Binding the charged and aromatic surface of a 6-phosphogluconolactonase

How does a small helical protein fit a surface where acids, bases and aromatic rings lie side by side? That is the problem posed by this loop-rich site on 6-phosphogluconolactonase from Wenyingzhuangia. All structures and binding outcomes here are computed, not measured.

Target sequence: MGTYTNKNNPQSEGIYEYQLKNNGTLDSIRLLVKTENPTYLIKSFDKNFLLTTNSQWDGTISSFKIEPESLKEISISKADKSPCYIAINKDNYVLTANYNSGTTNLHRLNEKGELVGPLDTQQNEITVPSNNKRQDFPHAHSCYFEPNSENIISVDLGANKLVFSTIDKDFNKFVPNEFHELQMPGECGPRILTFHPTQPWIYSVNELDGTVTFIKKNIPNNSYKIIQTVKTLPDDFKEINWAAHITITKDGKYVYMSNRGHDSIGILKVLPSGKLELIDTISTHGKHPRNFSLTPDEKFLIVANRDTNNICSFRRNSKTGKLTFVDEVLAPRPVSILF

Starting minibinder, 94 residues: MSLSKKMLKLIKKLNKLMREAGQYIDIEKDEDATREFTKLEFRLKKIEKDAENGKDNVKEFIKVTKDFLKYIKKFGIKELEKDVKEFLKEVKKL

The predicted pose of the binder on its target:
């Protein structure tokens, strides 16, 4: 579990270990390592290394050796302004999304677990003006190695678009695709993507308007088309909201997303066409649900409520997609859940 | 030490102070503070690039530092106000 270590709430120190029991109850175990603003966590493909963003203004990425009861720091490498997302592929290329510079970095993880780079940096640009002050500058929020593809996707909240490229492996550089950009609807502010496990279907959670967008890839043309945008907030909800995280189940039948402000998980059913239907909304039992994760067996959903300093577990019904509250535990400013 | 080297050393100090200020803002909720510090970042990047090429924009560096102190006060980051005031005195000696 990663934390937000800023000085407004000095009680968090880095990356913490929690245990989820078979009955869905949670126990706090230990602080694994002290590190600054470890707001997004991943494992290397061989699962020997843990990588994190360090999300301060002059930001970095860090690598650690995974040990039975600790994390041993291996390297700290320069990123850009406020890194908030990190991804790795099977060839150990590493992508970092930098929110306050609107950039994506390319690094490589070597065999010793050292981060080498940045090898290249892609700068996103605004080409369609916005009236939203959150969109005065590019704000890269996430980045992906697209499954079953050589494509890389950068998600830019500020530019309101997805950006498509590949890596030139001979020169370790980003190369823009022919279909380089997809402008997202309105001023929705795309944040995080999830990919259907078997179909060329992509779902975007949109921070600024609390919607989810269904995008279909045309594989022969290597192009992308917006099919649907779904509202996730009740019509009578008029408070400030920032949608945050999204995931899809391994069977591809249910999509979950979080809303900060409404402080809820939206449950969406995936129809045979790939279109989404919102079927339920449940309280996260806290405030500012920035991140959540399904357990590997998908029997539970674990949510991190940053502003109420709690992690909550929910039992998942695999037939209906519905969630039932099980337990909570205190956690200092939790913002990232990794199994 | 050349003026460019002095500028780059002081730019490193300002980047550190801006990193510290970032510890007191919530970039997901404090939209006005985030927007103004982002503007300062782009201005400082230009000053740094110019200094690396031997072009020393001392007046603009002083102005960025003054604007940083202004926003420290505006957004209530009391913990840094003294340090930024002292740093501004150092920058003005260029």

The binder meets the target with its first two helices and the loop between them. Each round mutates the template, meaning the best design so far. Mutations always refer to the binder.

1. Problem: What does Lys29Thr do in the binder's loop? Solution: It is predicted to be harmless, and the template stays. Lys29 lies against the target's Trp242 and His288 and pairs with Asp307, but also sits near the like-charged Arg306. Threonine makes no lasting contact, so the lost attraction and relieved repulsion may cancel.

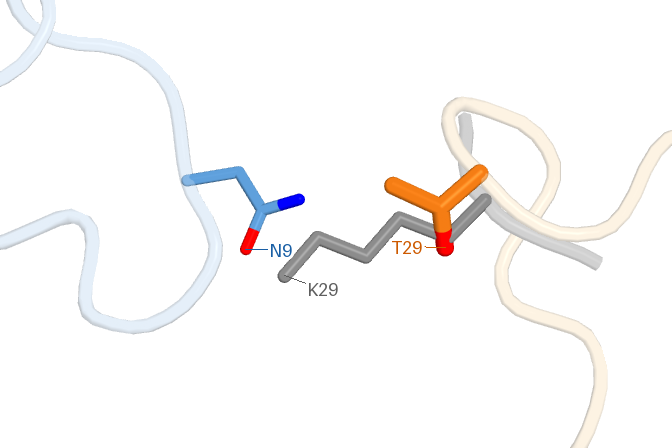
Lys29Thr with target Asn9, the old binder overlaid on the new pose; old side chains are gray, new ones orange and target residues blue. Each close-up shows one of several predicted models, with close polar atoms joined by dashes; some don't hold up in repeat predictions, and the text doesn't count them.

2. Problem: How does the charge reversal Glu41Lys fare in helix 2? Solution: It ranks far worse. Glu41 forms a salt bridge with the target's Lys81, which a lysine would probably repel. This is an inference, since the variant cannot be placed reliably on the target.

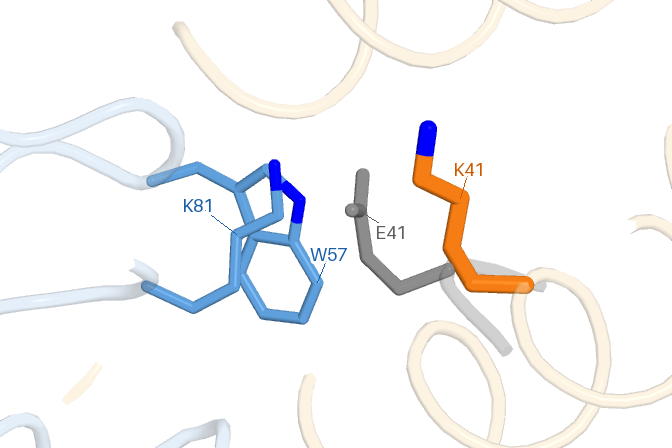
Glu41Lys with target Trp57 and Lys81.

3. Problem: What follows from Lys45Tyr, a turn further along? Solution: The variant is a poorer predicted binder. Lys45 pairs with the target's Asp80, and a neutral ring cannot form that salt bridge. The new binding geometry is uncertain, so either lost charge or added bulk could be responsible.

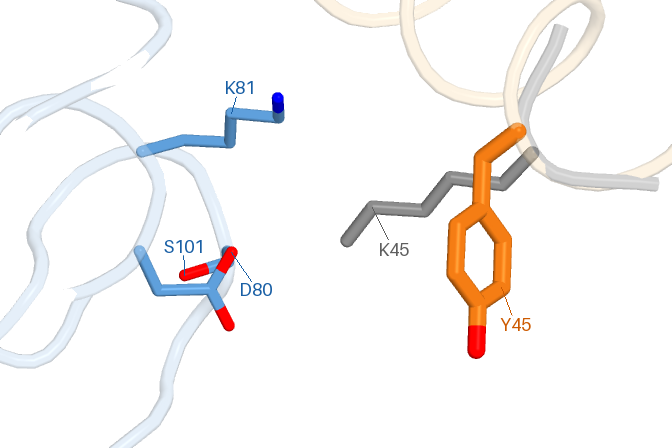
Lys45Tyr overlaid on the earlier pose, with target Asp80, Lys81 and Ser101.

4. Problem: What if Glu28Met in the loop accompanies Phe42Leu in helix 2? Solution: The pair is predicted to weaken binding. Glu28 forms salt bridges with the target's Arg191, Arg260, Arg290 and Arg306 and a hydrogen bond with His288, while Phe42 rests on target Phe137. The mutations remove a charge and a ring, but the variant has no dependable pose, and their effects cannot be separated.

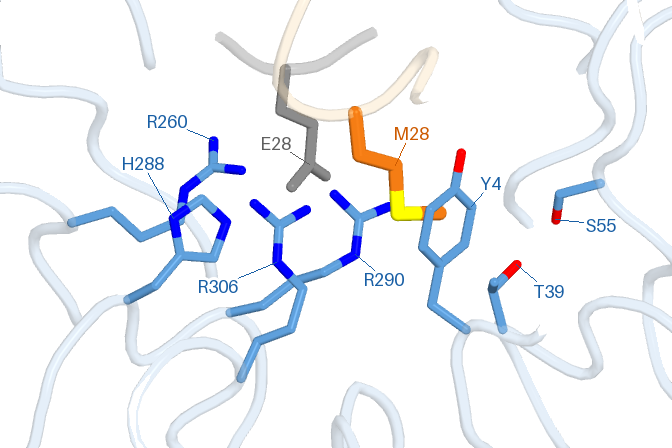
Glu28Met with target residues including Arg260, His288, Arg290 and Arg306.

5. Problem: How do Asp26Asn in the loop and Lys45Leu in helix 2 perform together? Solution: They rank far worse. Both neutralize a salt bridge partner: Asp26 pairs with target Arg306, and Lys45 with target Asp80. Losing both plausibly matters, although the modelled complex is too uncertain to show new contacts.

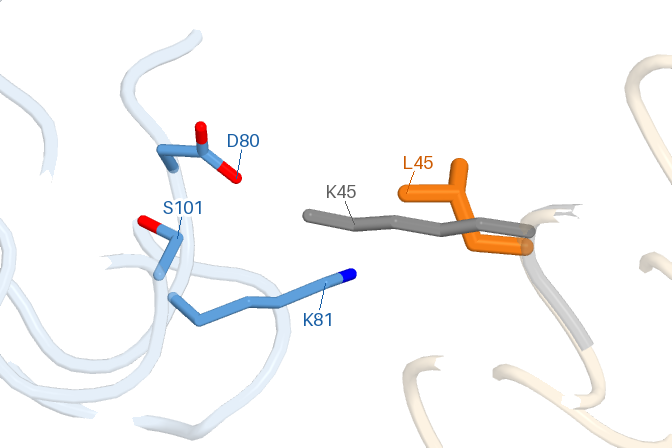
Lys45Leu overlaid on the earlier pose, with target Asp80, Lys81 and Ser101.

6. Problem: What is the effect of Arg19Ser in helix 1? Solution: It ranks better and enters the template. Arginine pairs with the target's Glu36 and leans on Gln56, whereas serine hydrogen-bonds to Asp58. A small polar group may let the helix settle more comfortably, even at the cost of a salt bridge.

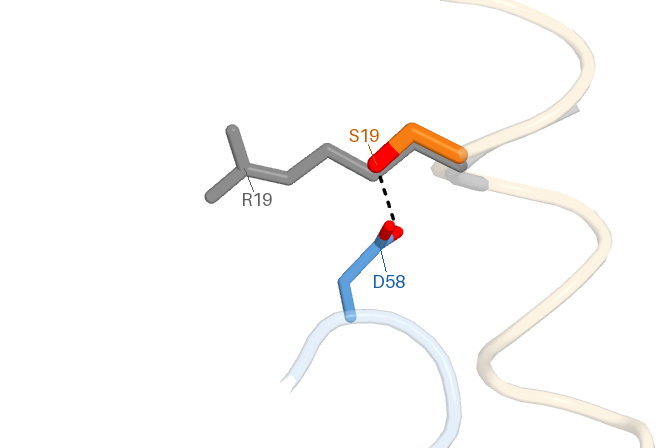
Arg19Ser with target Asp58, the old binder overlaid on the new pose.

7. Problem: What comes of Ala21Leu in helix 1 with Phe42Trp in helix 2? Solution: Together they are predicted to be harmful. Neither residue at position 21 steadily touches the target. Tryptophan keeps Phe42's contacts with target Phe137 and Pro138 but exchanges Ser101 for Gln123. The larger ring may fit less well, or leucine may disturb the binder itself.

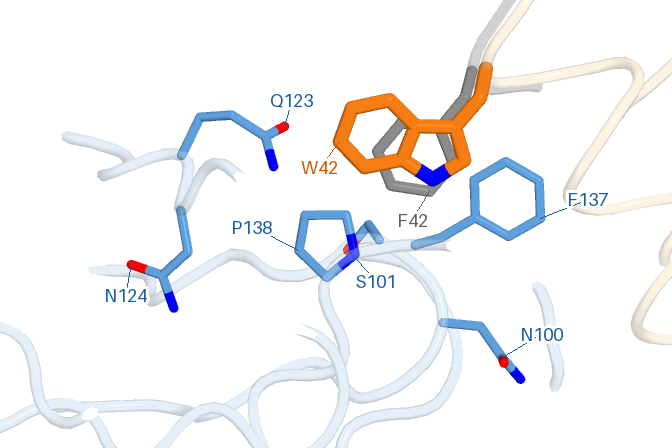
Phe42Trp with target residues including Ser101, Gln123, Phe137 and Pro138.

8. Problem: How does helix 2 respond to Glu31His and Phe37Met? Solution: This is a far better predicted binder, and both mutations are carried forward. In the template, Glu31 has no steady partner. Histidine hydrogen-bonds to the target's Arg134 and packs against it and Trp242. Methionine keeps phenylalanine's contact with target Trp57, which binder Met18 now also reaches, and binder Ser19 shifts its hydrogen bond to the backbone of target Asp58. The histidine contacts offer a plausible explanation, but neither mutation is tested alone.

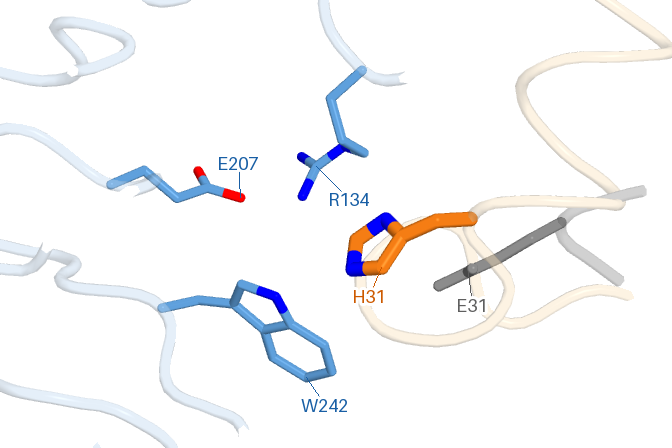
Glu31His with target Arg134, Glu207 and Trp242.

9. Problem: What about His31Tyr with Phe42Ser in the same helix? Solution: The design ranks worse. Tyrosine still lies against target Arg134 and Trp242 but lacks the hydrogen bond, and serine gives up Phe137 and Pro138. Elsewhere, binder Met18 and Thr38 lose contacts, while gains include a salt bridge from binder Asp26 to target Arg333. Either mutation could account for the decline.

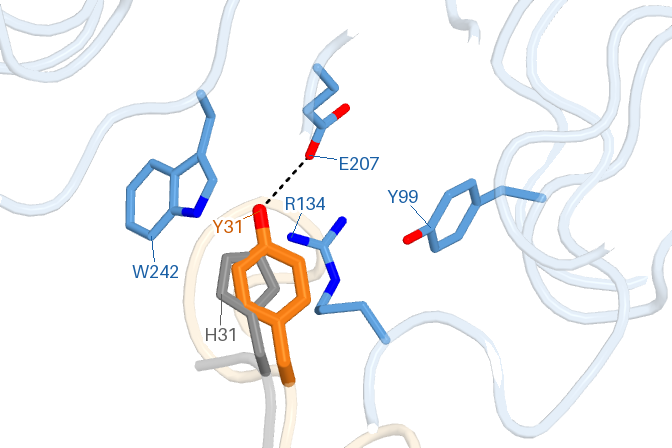
His31Tyr with target Tyr99, Arg134, Glu207 and Trp242.

10. Problem: What happens when Glu41Gly removes a side chain from helix 2? Solution: It is predicted to strengthen binding and joins the template. Glu41 now lies against the target's Trp57 and Lys81 with no salt bridge, close to the like-charged Asp80. Glycine only grazes Trp57, which gains a hydrogen bond from binder Asn15, while binder Lys45 loses one to target Ser101. Taken with round 2, this suggests that a long charged side chain of either sign sits awkwardly beside the adjacent acid and base.

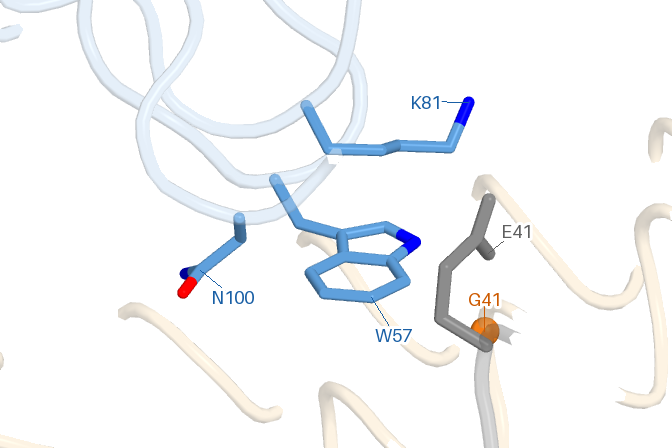
Glu41Gly with target Trp57, Lys81 and Asn100.

11. Problem: How does Gln23Glu in helix 1 compare? Solution: It ranks about level and is not kept. A hydrogen bond to the target's Glu36 gives way to a close approach of like charges, and packing extends to Asn6. The backbone hydrogen bond with target Lys7 survives, which may explain the tolerance.

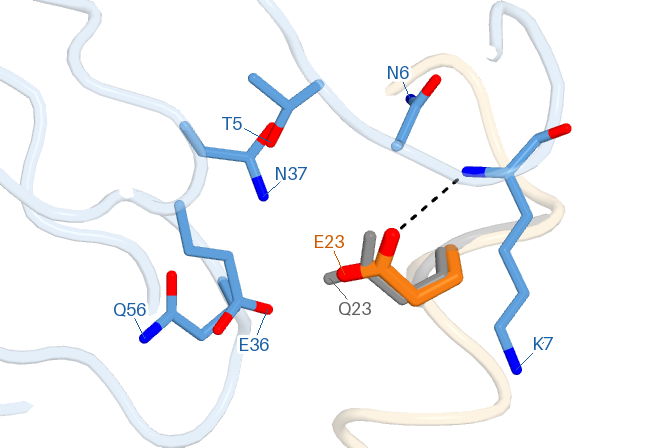
Gln23Glu with target residues including Asn6, Lys7 and Glu36.

12. Problem: What does Lys39Trp do in helix 2? Solution: Predicted binding is about the same, so lysine stays. Both side chains rest on the target's Phe137. Binder Arg35 now touches that ring too, with no evident benefit.

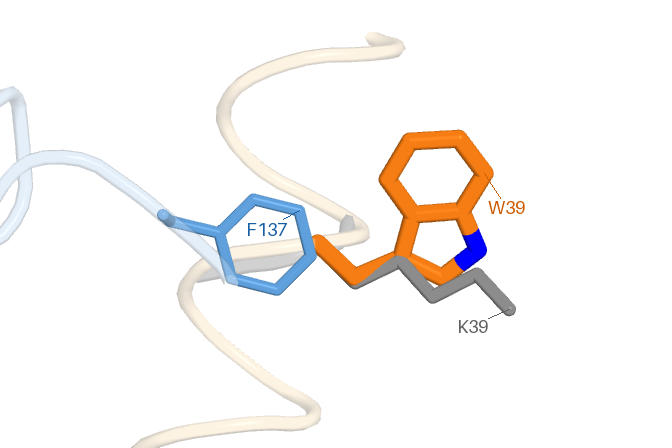
Lys39Trp with target Phe137.

13. Problem: Where do Met37Leu and Phe42Arg, both in helix 2, leave the design? Solution: It becomes a far poorer predicted binder. Leucine still meets target Trp57, but arginine keeps only Phe137, losing Ser101 and Pro138. Binder Asn15 and Thr38 also lose their respective contacts with target Trp57 and His139. Placing a charge on a largely nonpolar patch is a likely cause, though leucine may contribute.

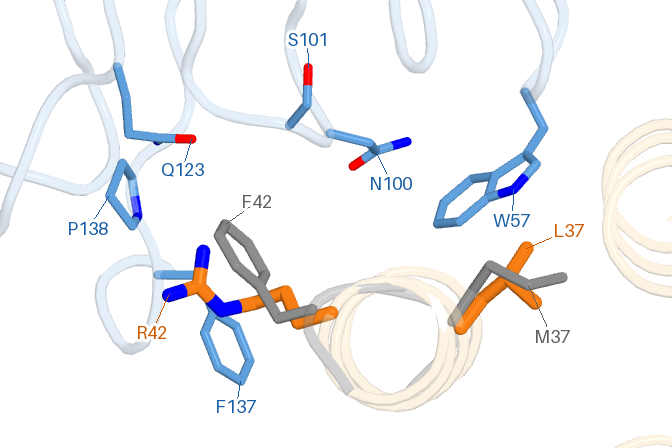
Phe42Arg and Met37Leu with target residues including Trp57, Ser101, Phe137 and Pro138.

14. Problem: How does Met37Val fare on its own? Solution: It is predicted to be harmless, and the template keeps methionine. Valine packs against the target's Trp57 just as methionine does, suggesting that this helix 2 position accepts different hydrophobic shapes.

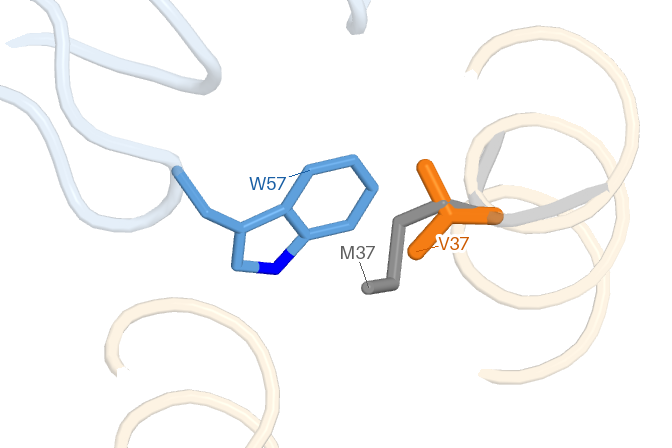
Met37Val with target Trp57.

15. Problem: What is the result of Glu28Tyr in the loop? Solution: It is predicted to weaken binding. Tyrosine lies against the target's Tyr4 and Arg290 but forfeits the salt bridges to Arg260, Arg290 and Arg306 and the hydrogen bond to His288. Binder Ile27 also stops packing against target Tyr4. As round 4 hints, this arginine cluster appears to prefer a negative charge.

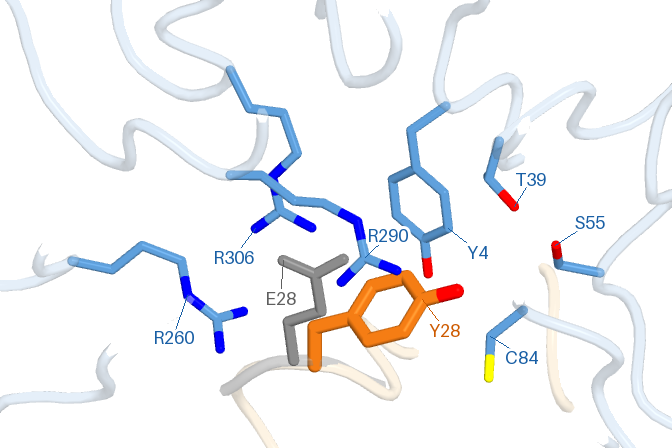
Glu28Tyr with target residues including Tyr4, Arg260, Arg290 and Arg306.

16. Problem: What does Thr34Ile change in helix 2? Solution: The ranking hardly moves, and threonine stays. Both residues only brush the target's Tyr99 and Asn100, so exchanging a hydroxyl for hydrocarbon probably matters little here.

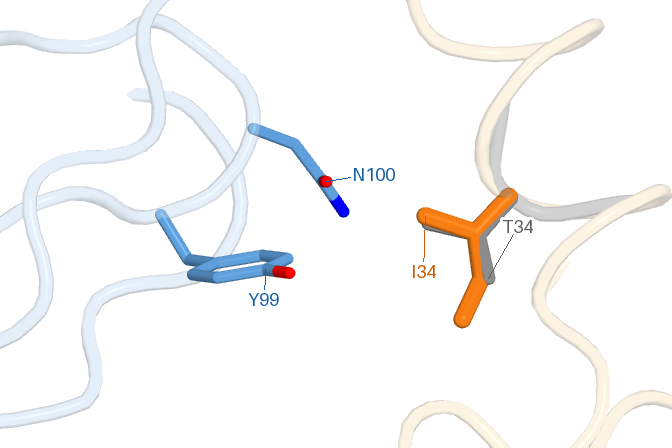
Thr34Ile with target Tyr99 and Asn100.

The best design is the template from round 10. It carries Arg19Ser, Glu31His, Phe37Met and Glu41Gly, ranks far better than the start, and has a confidently predicted interface.

Final sequence: MSLSKKMLKLIKKLNKLMSEAGQYIDIEKDHDATREMTKLGFRLKKIEKDAENGKDNVKEFIKVTKDFLKYIKKFGIKELEKDVKEFLKEVKKL

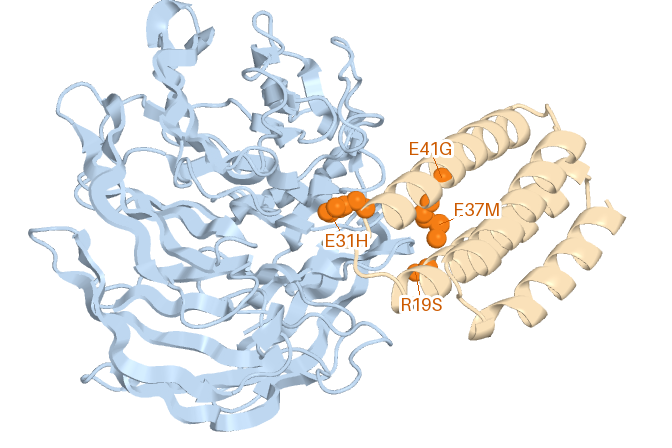
The final complex, with the target pale blue, the binder pale orange and side chains that differ from the start as orange spheres.

What does this target want from a binder? The predictions favor an acidic loop, with binder Glu28 facing the target's Arg260, Arg290 and Arg306. Binder Asp26 also pairs with Arg306, though its contribution is not isolated. Backbone hydrogen bonds from binder residues 23 to 25 and 27 hold the target's Tyr4, Lys7 and Asn8.

Along the binder's helices, the predictions favor a small polar residue at 19, glycine at 41 and lysine at 45, which in the final model hydrogen-bonds to target Gln123. Position 37 suits a hydrophobic side chain, methionine or valine, against target Trp57. Evidence from paired mutations supports His31 against target Arg134 and Trp242, and Phe42 against target Phe137 and Pro138. Binder positions 23, 29, 34 and 39 each tolerate the one replacement tried. The predictions argue against removing the charge at 28 or 45, placing lysine at 41, or replacing Phe42, since every variant that does so ranks worse.